# Reshaping an antibody against a HicA family toxin

A leucine on one of the target's loops sits where the antibody's heavy and light chains meet, surrounded by side chains from both. The target is a bacterial HicA family toxin from a type II toxin-antitoxin system, and the binder is an antibody Fv. The structures and binding effects described here may be plausible, but all are computed and none is measured.

Target sequence: MPKKIRELIRELGNSGFYEISRAGKGSHRKFAHLNYSGSVTVSGNPSDDAKPYQEKQVRIASEVTKS

Starting design: VH: QVQLVQSGAEVKKPGSSVKVSCKASGGNLSDLVIGWVRQAPGQGLEWVGSVKLSSGTTNYARKFQGRVTITADKSSNIAYMELTSLRFEDTAVYYCARELQLYDDETGRLIILTIPVWGQGTTVTVSS VL: QSALTQPPSASGSPGQSVTISCTGTYNDNGDRGYVSWYQQHAGKVPKLMIFEDNRRRSGVPDRFSGSKSGNTASLTVSGLQAEDEADYYCSSPGSGGGTLVFGGGTKLTVL

Folding the sequences together gives this model.
């Protein structure tokens, strides 16, 4: 039912987001896109279940960056 | 895609002030940050400052502190740059630009990552 | 408040490669600088070409590449073409946070 954190990261990458190097600590990873205001932070280990707010945030970011 | 449209060219006398506007439209305008970059004739690019439209929070290059005021009207998505006590060397093209910014958790510092979108420029000429 | 040093000019013949340096990049957390490169043709607005040191903006030919080693970032233009003749600027975050610094610019001439 819930997606894994690794699936959210894959979805961001498929939408053209890139991981910002040296931004964030440990399991807090930050992603940017030239056509997106702000950044997307994804917390948690790749094998963890994503929380609903994380799934929504990634979905919205992906939709906003579609051409 | 975000687009930036600036106000028209200005001719000003020394000692006066100029206020340039920059309207953002299209694309995702949430969390928009507008920076200002100037270029004197035959010279390089010089960062002036920025404003985050949602909060009005500003940052200025040290060179311009005391003479520049950057403001925003978030309801209309317009940023303004006002430069006072104009001198002949303030003659330049003034660009507004959309900045991508990041808060760096490790250092606690705000980072300007890059500038992907530029306005068309506003020529300001300071002449007697 | 880092200064960024670029050579004022560079040149090459069509088909050759040229490298433009940018020294003094951001170093508060090591040698990472979040370096960007902008192209500006005469009378035109600057155009972002390279960001995050070495990432190419969509639509930029792959003959443009960025790299960084220590406090020096480099833009390499391979297979030079006449339309590459322009001014090139690097940028990096300023020290202390919240600011940006541009290099002085490099005029690239295609011979």
């Amino acid at each position: 039912m819930p997606k894994k954190i690794r699936e959210l990261i894959r979805e961001l990458g498929n939408s053209g987001f890139y991981e910002i190097s040296r931004a964030g600590k440990g399991s807090h990873r930050k992603f940017a896109h030239l056509n997106y205001s702000g950044s997307v932070t994804v917390s948690g280990n790749p094998s963890d279940d994503a929380k609903p707010y994380q799934e929504k945030q990634v979905r919205i970011a992906s939709e906003v960056t579609k051409s | 895609q975000v687009q930036l449209v600036q106000s028209g060219a200005e001719v000003k006398k020394p000692g006066s002030s100029v206020k340039v506007s920059c309207k953002a439209s299209g694309g995702n305008l949430s969390d928009l940050v507008i920076g200002w970059v100037r270029q004197a004739p035959g010279q390089g690019l010089e960062w002036v400052g920025s404003v985050k439209l949602s909060s009005g929070t500003t940052n200025y290059a040290r060179k311009f502190q005391g003479r520049v005021t950057i403001t925003a009207d978030k309801s209309s998505n317009i940023a303004y740059m006002e430069l006072t006590s104009l001198r002949f060397e303030d003659t330049a093209v003034y660009y507004c630009a959309r900045e991508l910014q990041l808060y760096d958790d490790e250092t606690g510092r705000l980072i300007i990552l890059t500038i992907p979108v530029w306005g068309q420029g506003t020529t300001v000429t300071v002449s007697s | 408040q880092s200064a960024l040093t670029q050579p004022p000019s560079a040149s090459g013949s069509p088909g050759q490669s040229v490298t433009i340096s940018c020294t003094g990049t951001y170093n508060d957390n090591g040698d990472r600088g979040y370096v960007s490169w902008y192209q500006q043709h005469a009378g035109k607005v600057p155009k972002l070409m390279i960001f995050e040191d070495n990432r190419r903006r969509s639509g930029v030919p792959d003959r443009f590449s960025g790299s960084k080693s220590g406090n020096t970032a480099s833009l390499t233009v391979s297979g030079l073409q006449a339309e590459d003749e322009a001014d090139y600027y690097c940028s990096s975050p300023g020290s202390g946070g919240g600011t940006l610094v541009f290099g002085g610019g490099t005029k690239l001439t295609v011979l």

Residues are numbered sequentially along each chain, not by an antibody numbering scheme. Each design is made from, and compared with, the best one so far, called the reference.

1. Heavy Q101, in CDR-H3, makes no lasting contact with the target. Should heavy Q101T be a priority when choosing binders to make? Yes, predicted binding rises, and this design becomes the reference. The threonine makes no lasting contact either, so contacts do not explain the gain. Its branched side chain may favor a useful loop shape.

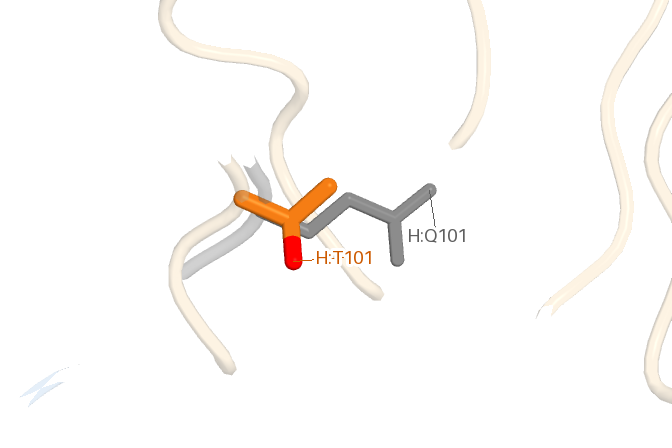
Heavy Q101T, with the old side chain gray and the new one orange; target residues, blue in close-ups, are too distant to appear here. Only one of the repeated predictions is pictured each time, with dashes for its possible hydrogen bonds; only those that persist from model to model count as bonds in the text.

2. Heavy N28 makes a backbone hydrogen bond with target S37 and rests against target V64, while heavy L29 has no regular partner. Heavy L113 lies against target I20, and light D53 grazes target R22. Would heavy N28K/L29T/L113F with light D53S help or hurt the interaction? Hurt, and badly, in the prediction. The phenylalanine reaches target Y18 as well as I20, but the lysine loses the hydrogen bond and only brushes target V64. Heavy S30 also loses its bond to target S37, and light Y34 slips off target I20. A loosened CDR-H1 and crowding near target I20 are both possible causes.

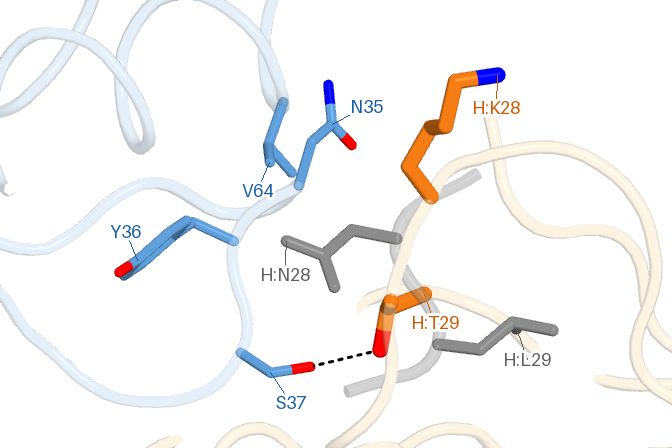
Heavy N28K/L29T with target N35, Y36, S37 and V64.

3. In CDR-L2, light R55 leans on target Y18 and light R57 on target L34, the leucine between the chains. If you try light R55H/R57T with heavy N28I/L113H, also replacing the partners of target S37, V64 and I20, what should you anticipate? A steep decline in predicted binding. The antibody cannot be placed reliably on the target, so there are no new contacts to interpret and no single change to blame.

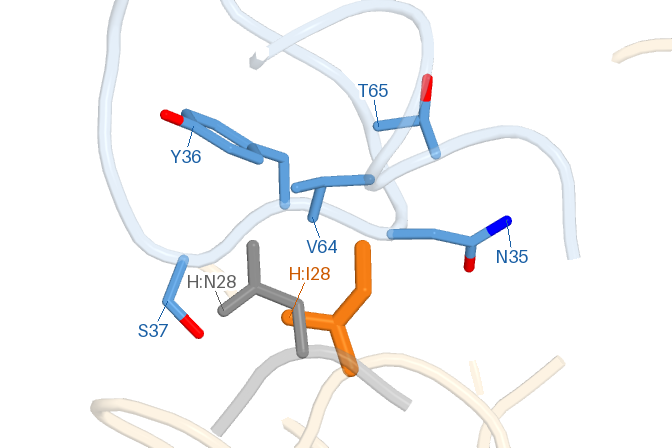
Heavy N28I with target N35, Y36, S37, V64 and T65.

4. Heavy D105, in CDR-H3, forms a salt bridge with target K30. What is the net effect of heavy D105E? Essentially none on computed binding, and the reference stays. The glutamate keeps the salt bridge, although heavy L102 loses touch with target A23. A flexible lysine can probably meet an acid of either length.

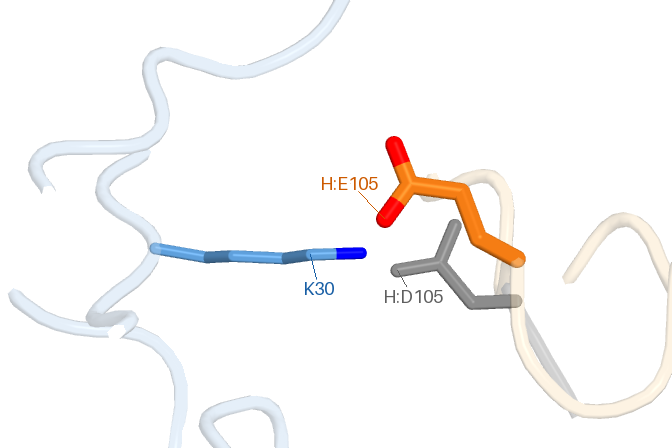
Heavy D105E with target K30.

5. Heavy D31 and L32 skim target S37, near the hold of heavy N28 on target S37 and V64. Light F51, a framework residue, lies across target Y18 and L34. Which is predicted to bind more tightly, the reference or heavy N28H/D31R/L32F with light F51L? The reference, by a wide margin. The histidine loses the backbone bond to target S37, though the arginine makes one and the new phenylalanine settles against that serine. The leucine hardly reaches target Y18 and L34, light L48 leaves target L34, and light E52 loses a hydrogen bond to target S21. Thinner cover over this hydrophobic patch may outweigh the new CDR-H1 contacts.

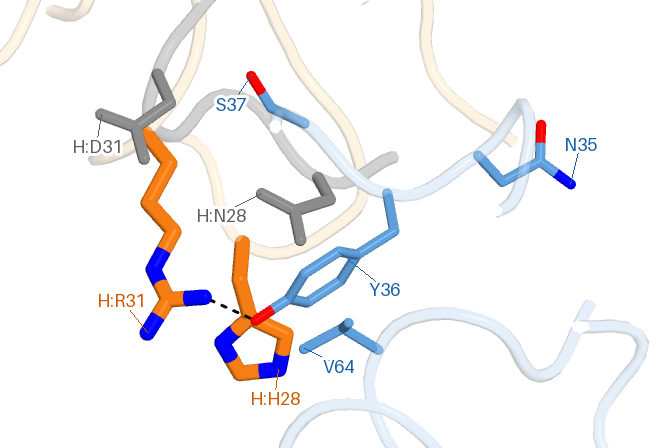
Heavy N28H/D31R with target N35, Y36, S37 and V64.

6. Heavy R98, at the base of CDR-H3, hydrogen-bonds to the backbone of target L34, and heavy D31 just reaches target S37. Does heavy D31S/R98Y deserve priority? No, predicted binding falls sharply. The antibody docks differently, with the serine bonding to the backbone of target I20 and the tyrosine grazing target Y18. The arginine's bond may help fix the original orientation, though the two changes are not tested apart.

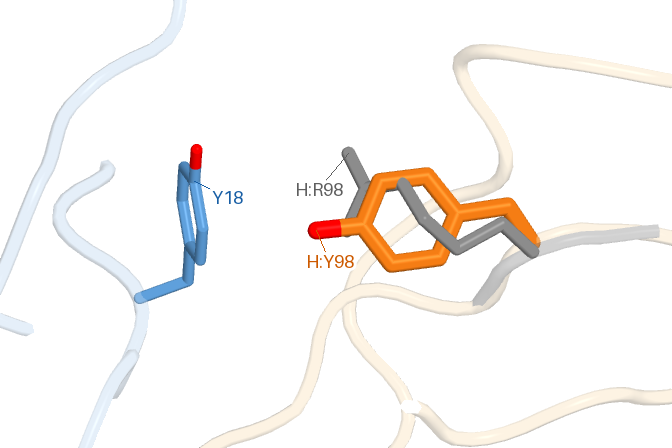
Heavy R98Y with target Y18, the old binder superimposed on the new pose.

7. Heavy L102 sits against target I20, A23 and K30, while light R32 has only a glancing contact with target R22. Would heavy L102F with light R32Y help or hurt? It helps predicted binding, and both changes enter the reference. Each new residue keeps the old one's partners, and heavy L100 gains contact with target A32. The phenylalanine may better cover the nonpolar surface, which includes the lysine's carbon chain, and the tyrosine removes a positive charge near target R22. Either could account for the gain.

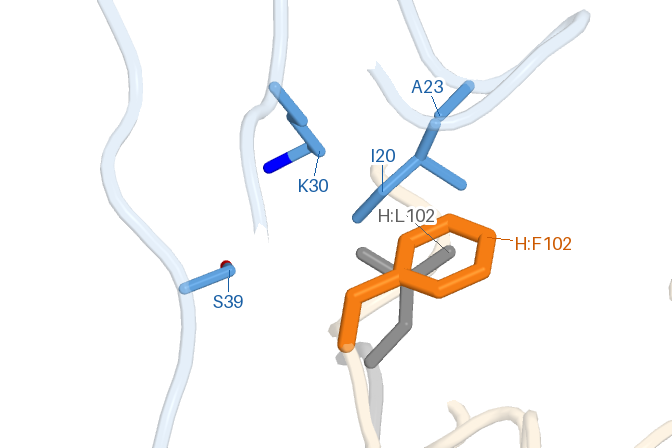
Heavy L102F with target I20, A23, K30 and S39.

8. Heavy L113 rests on target I20, and its neighbor heavy T114 brushes target L34. What would you expect from heavy L113Y/T114D? A large decline in modelled binding. The tyrosine spans target Y18 and I20, the aspartate finds no partner, and new hydrogen bonds to the target backbone appear elsewhere. However, heavy L100 loses target H33 and L34, and light L48 also parts from target L34. The added polar contacts seem a poor trade for the packing around that leucine.

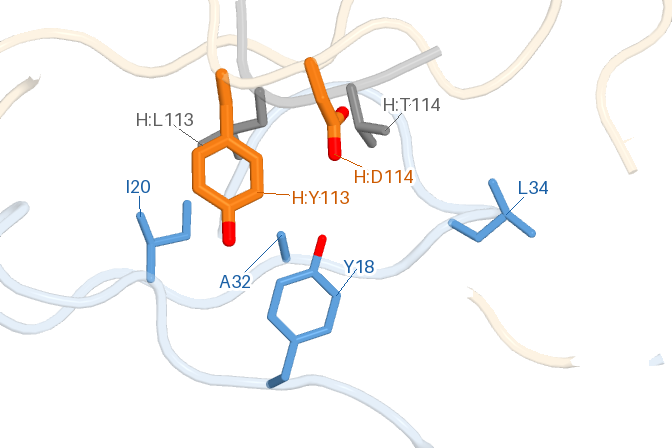
Heavy L113Y/T114D with target Y18, I20, A32 and L34.

9. Light G30 and D31, in CDR-L1, do not consistently touch the target. What does light G30P/D31N do to binding overall? No net effect is predicted, so the reference is kept. The proline stays clear of the target and the asparagine merely grazes target R22. These positions probably lie too far out for this stiffening and loss of charge to matter much.

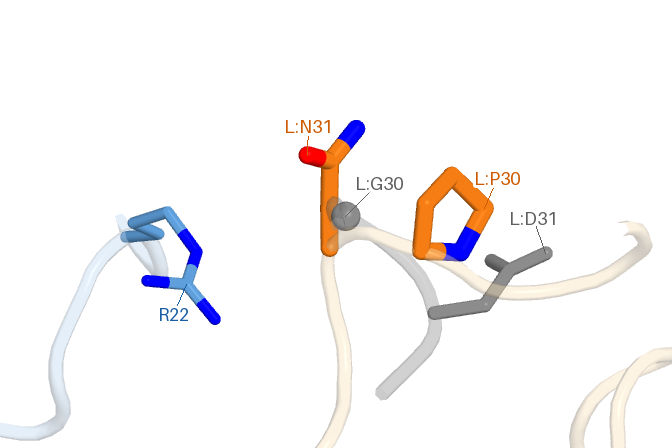
Light G30P/D31N with target R22.

10. Heavy F102 covers target I20, A23 and K30, and light Y34 lies along target I20 and S21, bonding to the serine's backbone. Light G33 skims target R22, and light F51 meets target Y18 and L34. Between the reference and heavy F102N with light G33S/Y34V/F51Y, which should bind more tightly? The reference is far ahead in the prediction. The asparagine bonds to target S39 but gives up target A23 and K30, and the valine scarcely reaches target S21. The new serine makes no lasting contact, while light Y51 keeps the old partners. Removing aromatic rings from around target I20 is the likeliest cost.

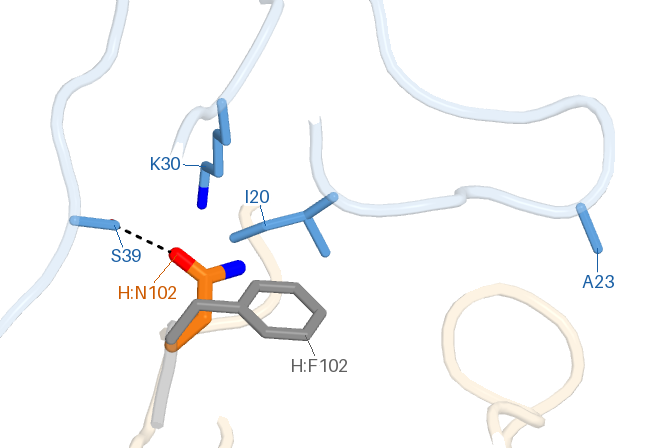
Heavy F102N with target I20, A23, K30 and S39.

11. Light G96, in CDR-L3, has no regular contact with the target. Is there reason to prioritize light G96S? Not particularly: predicted binding is about the same, and the change is not carried forward. The serine also stays off the target, which probably explains the tolerance, although heavy L100 loses its contact with target A32.

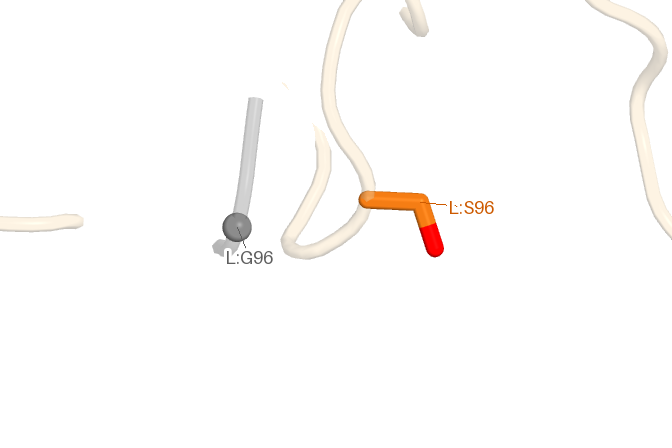
Light G96S, with no target residue near enough to show.

12. Heavy L100 nestles among target Y18, A32, H33 and L34, and heavy E106 lies against target K25. Would heavy L100H/E106T help or hurt? It hurts predicted binding severely. The histidine keeps much of the packing and hydrogen-bonds to target Y18, but the threonine lets go of target K25, and heavy N28 loses its backbone bond to target S37. Burying a polar ring may cost more than its hydrogen bond repays, and removing an acid beside a lysine may add to the loss.

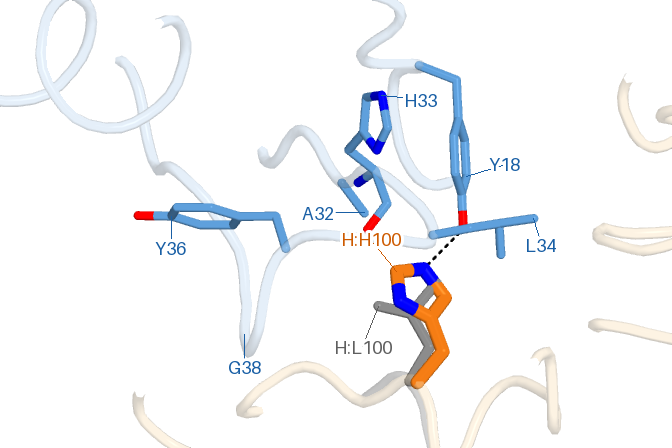
Heavy L100H with target Y18, A32, H33, L34, Y36 and G38.

13. Heavy L100 and light R57 both touch target L34, heavy F102 covers the patch at target I20, and heavy L32 grazes target S37. What do you anticipate from heavy L32V/L100A/F102W with light R57Y? A marked drop in computed binding. The valine and tyrosine keep the old contacts and the tryptophan adds target S39, but the alanine retains only target L34, abandoning target Y18, A32 and H33. Backbone bonds to target S37 shift from heavy N28 and S30 to heavy D31 and T101. A gap left by the alanine is a plausible cause, though the bulkier tryptophan could also displace its neighbors.

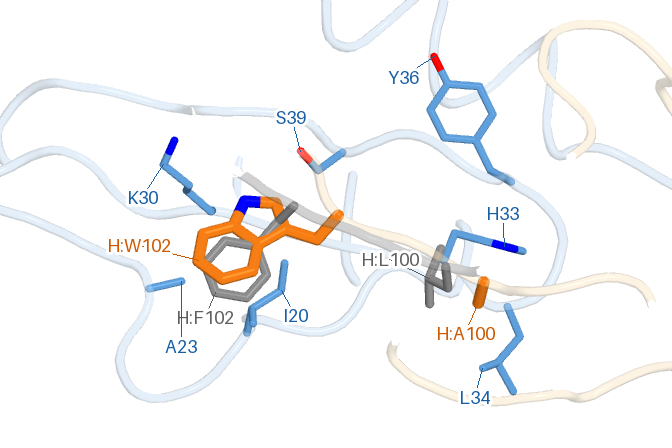
Heavy L100A/F102W with target I20, A23, K30, H33, L34, Y36 and S39.

14. Heavy R98 bonds to the backbone of target L34, while heavy P116 and light F51 press against that residue. Heavy Y103 lightly touches target K30. What is the net effect of heavy R98K/Y103W/P116A with light F51W? A large net loss in predicted binding. The new residues preserve those contacts, heavy W103 adds a backbone bond to target K30, and light W51 reaches target A32. Yet heavy L100 loses target A32 and H33, and light E52 no longer rests on target Y18. The larger ring at light 51 may be pushing these neighbors aside.

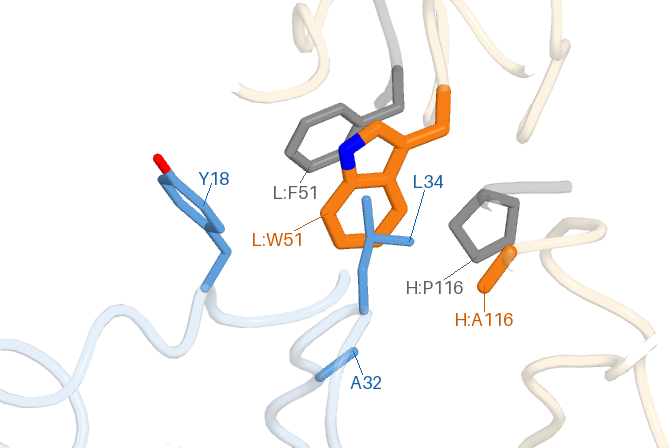
Light F51W and heavy P116A with target Y18, A32 and L34.

15. Heavy E106 touches target K25, and heavy L113 touches target I20. Compare heavy E106D/L113F with the reference: which is modelled to bind more tightly? The reference, by a long way. The aspartate only brushes target K25 here. The phenylalanine extends to target Y18, while light E52 comes off that tyrosine and heavy L100 comes off target H33. Every design with a ring at heavy 113 fares badly, which suggests crowding, although each carries other changes too.

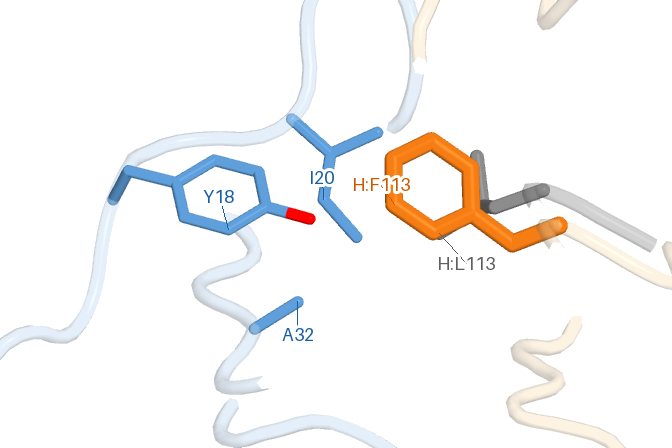
Heavy L113F with target Y18, I20 and A32.

16. Light Y34 lies against target I20 and S21 and hydrogen-bonds to the serine's backbone. Should light Y34V, on its own, be a priority? No, predicted binding drops steeply. The valine loses the bond and target I20, keeping only a faint touch on target S21, and closer contact between light Y32 and target R22 does not compensate. This single change shows that the tyrosine matters, probably because it offers both a broad ring and a hydroxyl.

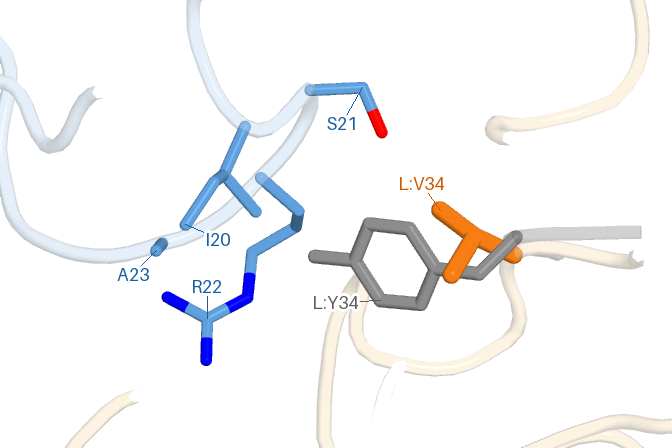
Light Y34V with target I20, S21, R22 and A23.

17. Heavy D31 skims target S37 and G38, heavy L32 grazes target S37, heavy E106 leans on target K25, and light G33 just reaches target R22. Would heavy D31N/L32M/E106D with light G33D help or hurt? It helps in the prediction, and this design becomes the reference. Heavy D106 forms a salt bridge with target K25, and light D33 forms one with target R22. Heavy N31 settles against target S37, which heavy M32 still only grazes, and heavy N28 gains hydrogen bonds to that serine as heavy S30 loses its own. Better charge pairing is a likely contributor, but no change is isolated. The result also makes heavy L113F the stronger suspect in design 15.

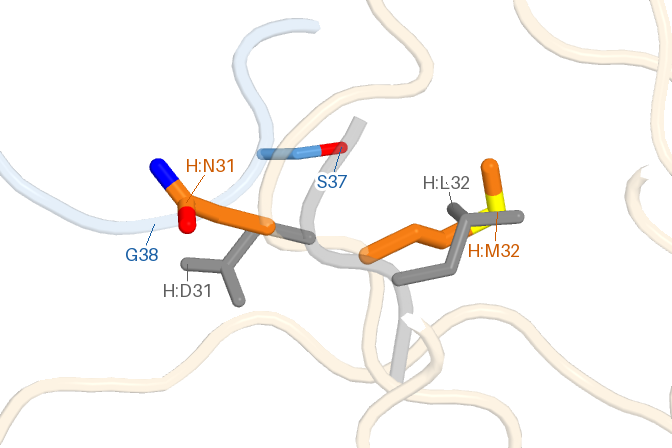
Heavy D31N/L32M with target S37 and G38.

Design 17 is the best overall, with a confidently modelled interface and far better predicted binding than the start. It carries heavy D31N/L32M/Q101T/L102F/E106D and light R32Y/G33D.

Final design: VH: QVQLVQSGAEVKKPGSSVKVSCKASGGNLSNMVIGWVRQAPGQGLEWVGSVKLSSGTTNYARKFQGRVTITADKSSNIAYMELTSLRFEDTAVYYCARELTFYDDDTGRLIILTIPVWGQGTTVTVSS VL: QSALTQPPSASGSPGQSVTISCTGTYNDNGDYDYVSWYQQHAGKVPKLMIFEDNRRRSGVPDRFSGSKSGNTASLTVSGLQAEDEADYYCSSPGSGGGTLVFGGGTKLTVL

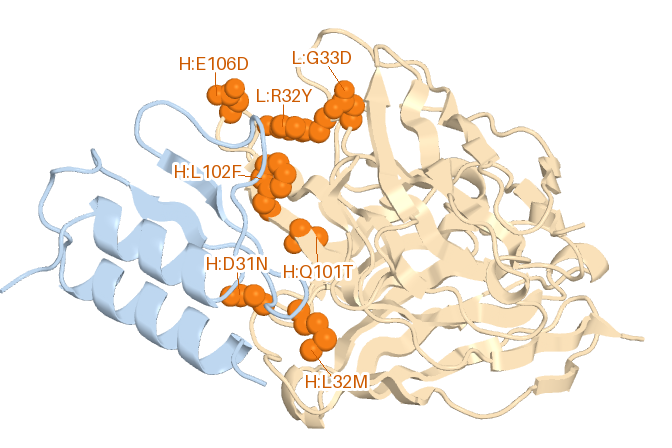
The whole final complex, with the target pale blue, the binder pale orange and the side chains that differ from the start as orange spheres.

What does this target want from a binder? The predictions favor closely fitted hydrophobic cover over target L34 and I20. Heavy L100 and P116 and light L48, F51 and R57 surround target L34, while heavy R98 donates a hydrogen bond to its backbone. Around target I20, the favored arrangement is an aromatic ring at heavy 102, a leucine at heavy 113 and a tyrosine at light 34 that also bonds to target S21.

At the rim, they favor acids at heavy 105, heavy 106 and light 33, facing target K30, K25 and R22 respectively, and asparagines at heavy 28 and 31 beside target S37. Threonine is preferred to glutamine at heavy 101, despite making no lasting contact.

The clearest thing to avoid is shrinking light Y34. With less certainty, because the changes come in groups, the predictions also disfavor rings at heavy 113, a small or polar residue at heavy 100, and replacing heavy N28, heavy R98 or light F51. New contacts elsewhere are not expected to rescue a design that loosens the packing around target L34 and I20.